User: How can a small helical protein grip a site made largely of loops, where exposed backbone needs hydrogen-bond partners and nonpolar side chains need cover? The target is a cytochrome c domain-containing protein from Burkholderiales.

Target sequence: MRALWWGLASWLSLCIPQAHAEDGAALFSQHCAACHQADGSGTVGLAPALKGEHWQRLGTDRNYLAQVIMHGLSGPIVVNGQRFVGSMPAFAGQLSDEQLSAIATHLQGLQERPGPAYSAQDFASVRASAGSPPQSRALRTQLLK

Starting minibinder: SENEEAQRLARENGLDGSQMTRVIARVRRERGPEEAERVTRIYRRLLRRALRNNGRFSRHDRRVLRRFYRVHQGEPIDDDLFDDDDQ

Structure prediction before any mutation:
């Protein structure tokens, strides 16, 4: 009798996690910290600080941060009394929703914002939406009224 | 504000912040995140020097701005772009 029945291959259960949790601090260092610095303090003439009391108001719409990272931000803004004119590039074409949500969760911690961690679904919803750098600025203006 | 003055000084001397953001992104893609941080430090330091010097760049710092502008225009990233990281 030949052992033609190789059902034993089904015993090799790969206990590999379906996805590794992304390291938000490492991703922030790789993609963001050149302009914003690792502690989120910003760079004069280039990029605003990512910290300050205004994030408690901006955080009331969790999609604001996701819109800025996904679709960018352009035009004049004021951050901690400093006027910035320029653009934050969009990351939709560079990073996955899992990577973007890990970065946003890291930023949420830097900003001391309450609430749940960002999920890949939060970013999938924003990626599917129409967005633009000026629209991100308009939302910012609305939230800081 | 200090930032608005820094952005004005850079723009008036041939390199605005949006152009520098693209330079940093290109350096990150071609040379990695550590080199992107180095050029950002160089840029930050030269802007701070100009702010302390009544809005004037030294001749050396104007050459550094010109190197960044050439990278923005698509010229090769040479190792001398990083020479001033310890300044």
């Amino acid at each position: 009798m030949r052992a033609l029945w190789w059902g034993l291959a089904s015993w090799l259960s790969l206990c590999i996690p379906q996805a590794h949790a992304e390291d938000g601090a490492a991703l922030f260092s790789q993609h963001c910290a050149a302009c914003h610095q690792a502690d989120g303090s910003g760079t004069v003439g280039l990029a605003p600080a990512l910290k300050g009391e205004h994030w408690q108001r901006l955080g009331t719409d969790r999609n604001y941060l996701a819109q800025v990272i996904m679709h960018g931000l352009s035009g004049p803004i004021v951050v901690n009394g400093q006027r910035f004119v320029g653009s934050m590039p969009a990351f939709a074409g560079q990073l996955s929703d899992e990577q973007l949500s890990a970065i946003a969760t890291h930023l949420q911690g830097l900003q001391e914002r309450p609430g749940p961690a960002y999920s890949a679904q939060d970013f999938a919803s924003v990626r599917a939406s129409a967005g633009s750098p000026p629209q991100s600025r308009a939302l910012r203006t609305q939230l800081l009224k | 504000s200090e930032n608005e003055e820094a952005q004005r000084l850079a723009r008036e001397n041939g390199l605005d912040g949006s152009q520098m953001t693209r330079v940093i992104a290109r350096v990150r893609r071609e040379r990695g995140p550590e080199e992107a941080e180095r050029v950002t430090r160089i840029y930050r330091r030269l802007l701070r020097r100009a702010l302390r010097n009544n809005g004037r760049f030294s001749r050396h710092d104007r050459r550094v701005l010109r190197r960044f502008y050439r990278v923005h225009q698509g010229e090769p990233i040479d190792d001398d772009l990083f020479d001033d990281d310890d300044q």

Advisor: It has to match polar groups and fit shapes at the same time. All structures and binding effects here are model predictions, and experiments could show otherwise. Each design is compared with the parent, the best so far. Residues belong to the binder unless marked as the target's.

User: Might E4L+M20F+E37D be expected to bind more poorly?

Advisor: Yes, much poorer binding is expected. In the first helix, L4 loses the salt bridge to target R83. F20 still meets target L46, while the shorter D37 only grazes target A34. The three effects cannot be separated.

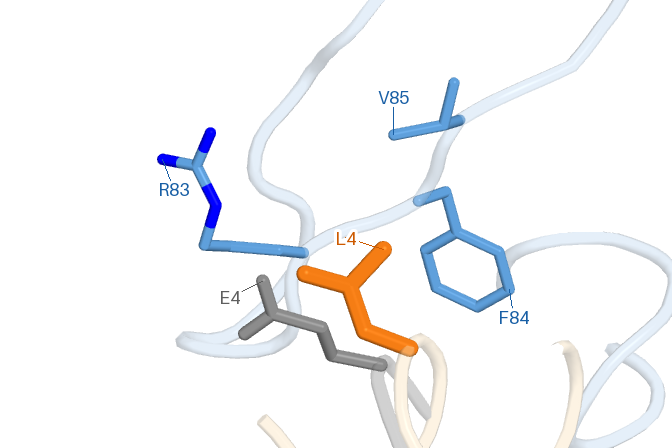
E4L beside target R83, F84 and V85, with the old side chain gray, the new one orange and the target's residues blue. These views use one predicted model apiece and draw its polar contacts as dashes; the discussion ignores those that don't recur across predictions.

User: True or false: G17A+P33I changes binding very little.

Advisor: False; predicted binding improves, and this becomes the parent. Both new side chains touch the target only lightly, but S18 gains a hydrogen bond to the backbone of target S87. Alanine may steady the second helix better than glycine does.

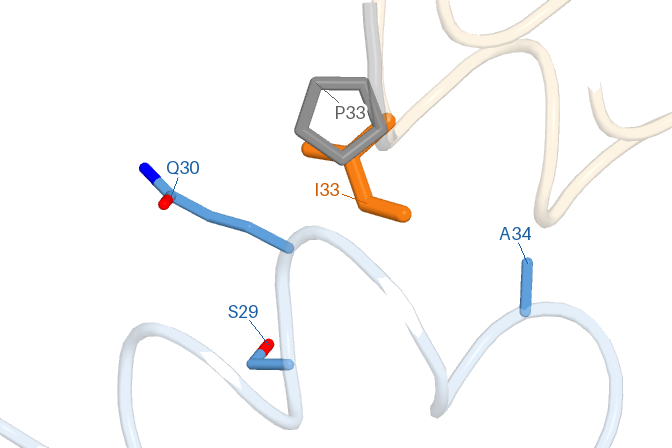
P33I with target S29, Q30 and A34.

User: Would S1D+Q7E+R28Q bind weaker or stronger?

Advisor: Weaker, the prediction says. D1 and E7 keep their predecessors' contacts, and Q28 gains a bond to the backbone of target Q30. E2 loses its backbone bond to target Q82, but the contacts offer no clear explanation.

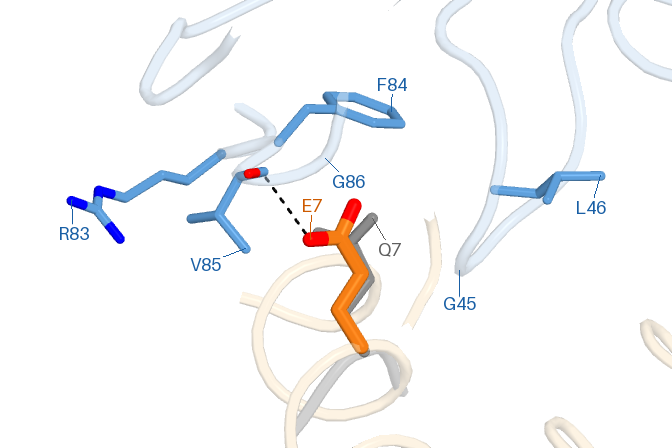
Q7E with target G45, L46 and R83 through G86.

User: Assess whether S1G+E2P+R28G damages binding.

Advisor: It does; predicted binding suffers badly. Neither glycine holds a steady contact, and proline, which lacks a backbone NH, loses the bond to target Q82. The N-terminus appears to loosen from the target's strand.

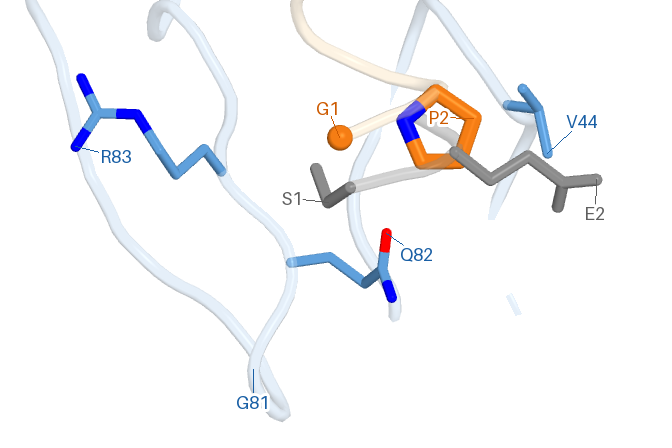
S1G and E2P near target V44, G81, Q82 and R83.

User: Should I expect S1N+T21E+R48M to boost binding?

Advisor: No, expect a decline. N1 bonds to the backbone of target G81 instead of target R83. E21 puts a charge against nonpolar target P89, which may be costly, while M48 keeps the contact with target V44.

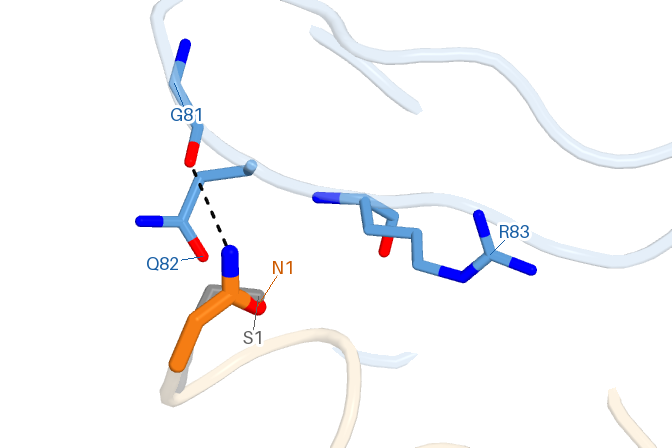
S1N with target G81, Q82 and R83.

User: Might S1D+I24V+E37A bind more poorly?

Advisor: No; it is predicted to bind better and becomes the parent. D1 preserves serine's contacts, V24 rests on target A34 and C35 instead of C35 and L46, and A37 barely reaches the target. Q7 gains a bond to the backbone of target G45, so smaller side chains may let the helices settle closer.

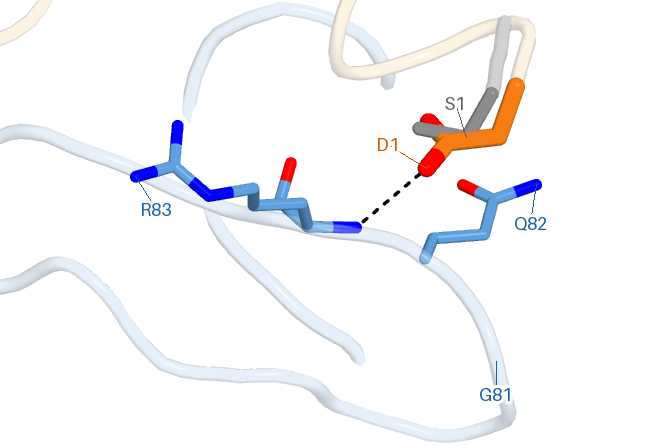
S1D with target G81, Q82 and R83.

User: True or false: N3F+S18A+R28Q changes binding very little.

Advisor: False; modelled binding deteriorates sharply. F3 touches more of the target but cannot reproduce asparagine's bonds to the backbone of target G45 and R83. A18 loses the bonds to target S87, and Q28 slips off target H31. Extra nonpolar contact seems a poor substitute for these polar links.

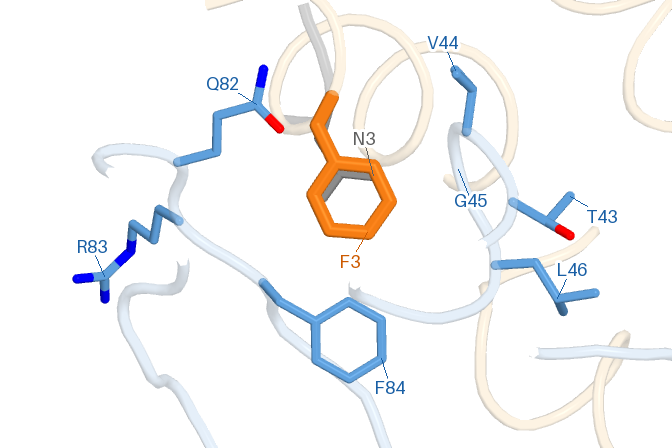
N3F with target T43 through L46 and Q82 through F84.

User: Would Q7V+A17I+R28L bind weaker or stronger?

Advisor: Far weaker, in the prediction. V7 cannot bond to the backbone of target G45 and V85, and L28 gives up the bond to target Q30. I17 nestles against target G45 and L46, but its neighbor S18 loses target S87. Again, hydrogen bonds give way to hydrocarbon.

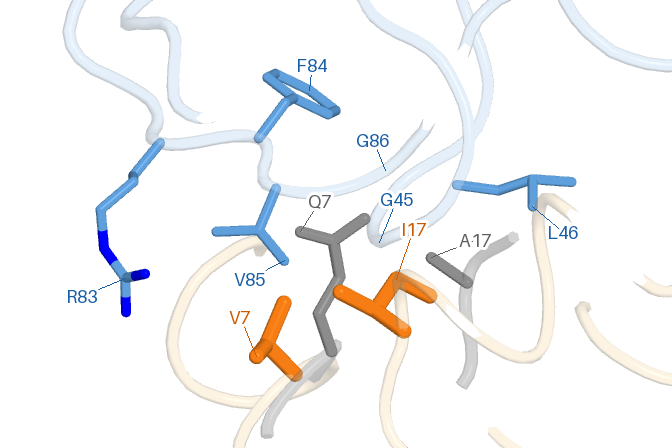
Q7V and A17I with target G45, L46 and R83 through G86.

User: Assess whether N3E+I33P+R44Q damages binding.

Advisor: It does; computed binding suffers. P33 and Q44 retain their contacts with target Q30 and T43. E3 keeps the backbone bond to target G45 but loses the one to target R83, and D1 and Q7 lose bonds too. The longer, charged side chain probably disturbs this network.

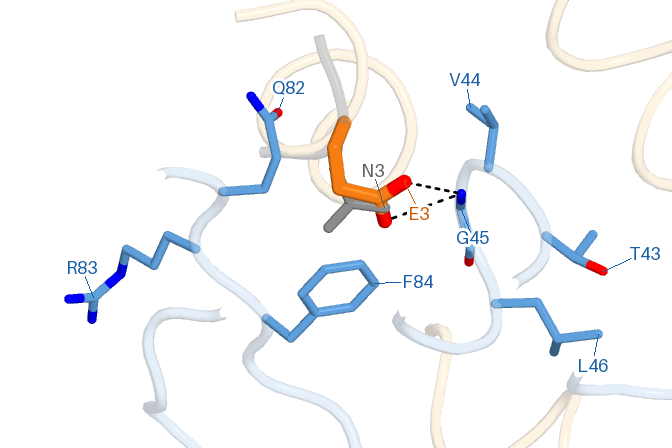
N3E with target T43 through L46 and Q82 through F84.

User: Should I expect N3E+R28G+L51G to boost binding?

Advisor: No, expect a steep decline. E3 again misses target R83, and G28 abandons target Q30 and H31. Position 51 has no steady target contact either way, although glycine could destabilize the third helix.

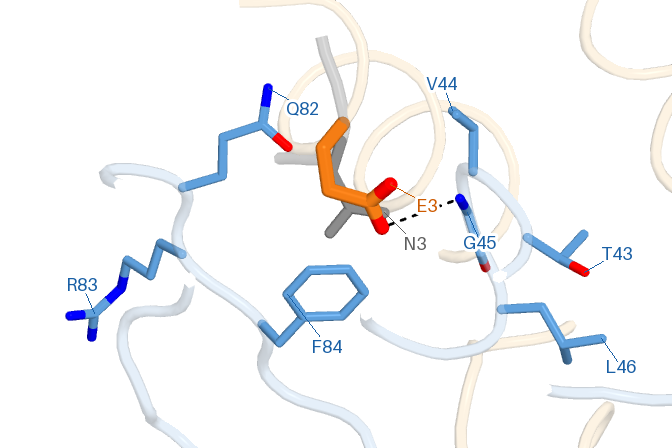
N3E beside target T43 through L46 and Q82 through F84.

User: Might E2R+E4Y bind more poorly?

Advisor: No; predicted binding is similar, so the parent stays. R2 still lies against target V44 and adds a backbone bond to target Q82. Y4 trades the salt bridge for packing against target R83 and V85, suggesting that this charge pair is dispensable.

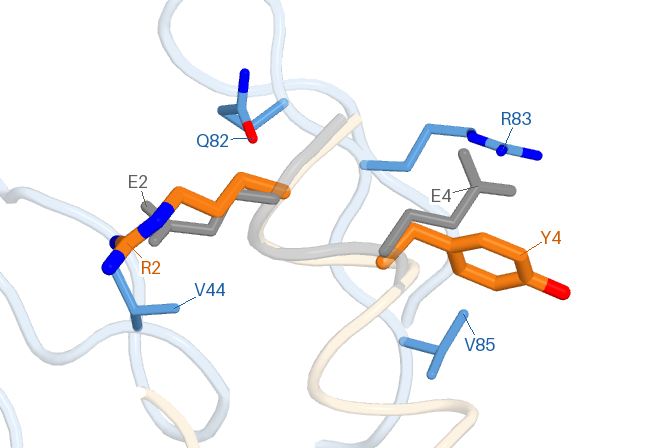
E2R and E4Y with target V44, Q82, R83 and V85.

User: True or false: R28H+L47I+R48H changes binding very little.

Advisor: True, as modelled, and the parent is unchanged. H28 preserves the bond to the backbone of target Q30, so arginine itself seems unnecessary. Positions 47 and 48 only brush the target in the parent and have little to lose.

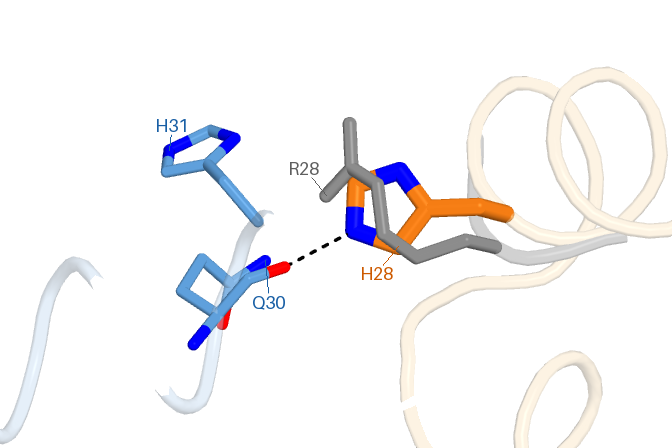
R28H with target Q30 and H31.

User: Would T40S+R44E bind weaker or stronger?

Advisor: Probably neither; the predictions are roughly equal, and the parent stands. S40 keeps the hydroxyl that bonds to the backbone of target A34. Despite its reversed charge, E44 still meets target T43 and adds a bond to the backbone of target V44.

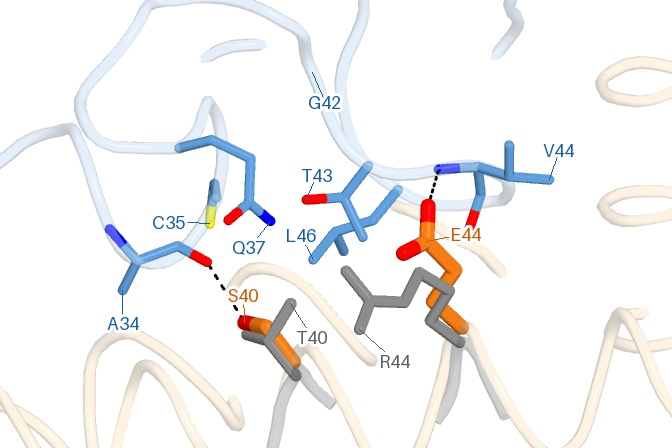
T40S and R44E with target A34, C35, Q37, G42 through V44 and L46.

User: Assess whether E2V+E4D+R44Q damages binding.

Advisor: It doesn't; predicted binding is stable, and the parent remains. V2 only grazes target V44, D4 keeps the salt bridge to target R83, and Q44 stays against target T43. These positions look tolerant.

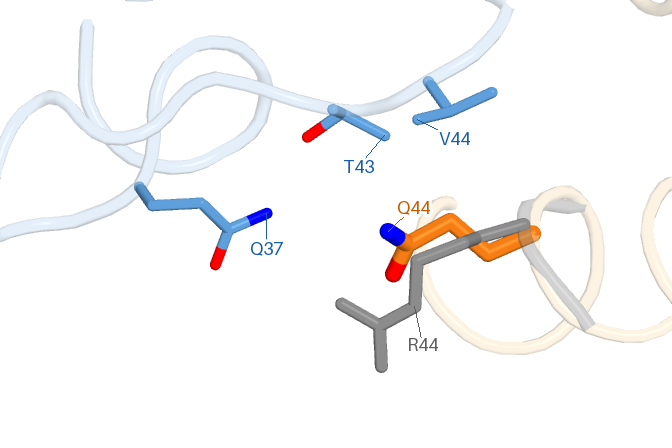
R44Q with target Q37, T43 and V44.

User: Should I expect A25M+R28Q+I33P to boost binding?

Advisor: Yes, a boost is predicted, and this becomes the parent. A25 had no steady contact, whereas M25 reaches target P89 and F91, whose rings suit a flexible nonpolar chain. Q28 bonds to the backbone of target H31, and P33 stays against target Q30. Since R28Q and I33P also appear in poorer designs, methionine is the likeliest contributor, though it is not isolated.

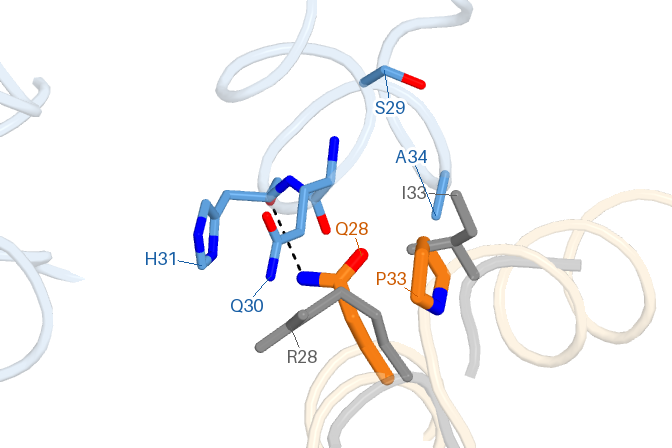
R28Q and I33P with target S29, Q30, H31 and A34.

User: Might N3D+Q7E bind more poorly?

Advisor: Yes, poorer binding is expected. D3 loses the backbone bond to target R83, and E7 loses those to target G45 and V85. Amides can donate hydrogen bonds as well as accept them, while carboxylates only accept, which probably matters here.

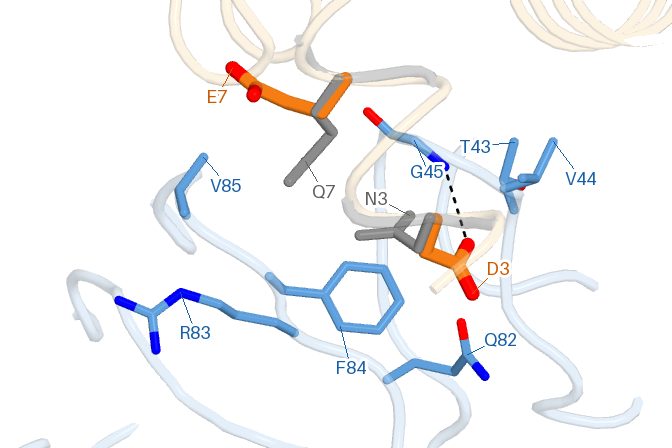
N3D and Q7E with target T43 through G45 and Q82 through V85.

User: Which design is best overall, and what does this target want?

Advisor: The best carries S1D+G17A+I24V+A25M+R28Q+E37A, with proline restored at position 33. It is predicted to bind far better than the start, with a confidently modelled interface.

Final sequence: DENEEAQRLARENGLDASQMTRVVMRVQRERGPEEAARVTRIYRRLLRRALRNNGRFSRHDRRVLRRFYRVHQGEPIDDDLFDDDDQ

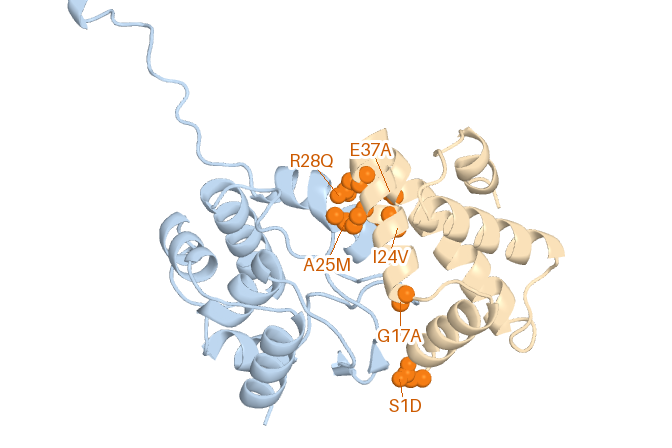
The whole final complex, with the target pale blue, the binder pale orange and side chains that differ from the start as orange spheres.

The predictions favor neutral amides at N3 and Q7, which bond to the backbone of target G45, R83 and V85. They also favor hydroxyls at 18 and 40, facing target S87 and A34, serine or aspartate at 1, and a polar hydrogen-bond donor at 28 near target Q30 and H31. Nonpolar M20, V24 and M25 cover target L46, C35, P89 and F91, and the best design has small alanines at 17 and 37. Positions 2, 4 and 44 accept varied side chains.

Because replacements come in groups, individual blame remains an inference. Still, the predictions argue against acidic or nonpolar replacements at 3 and 7, glycine or leucine at 28, and glycine with proline at the N-terminus. They favor adding nonpolar contact where it leaves the hydrogen bonds to the target's backbone intact.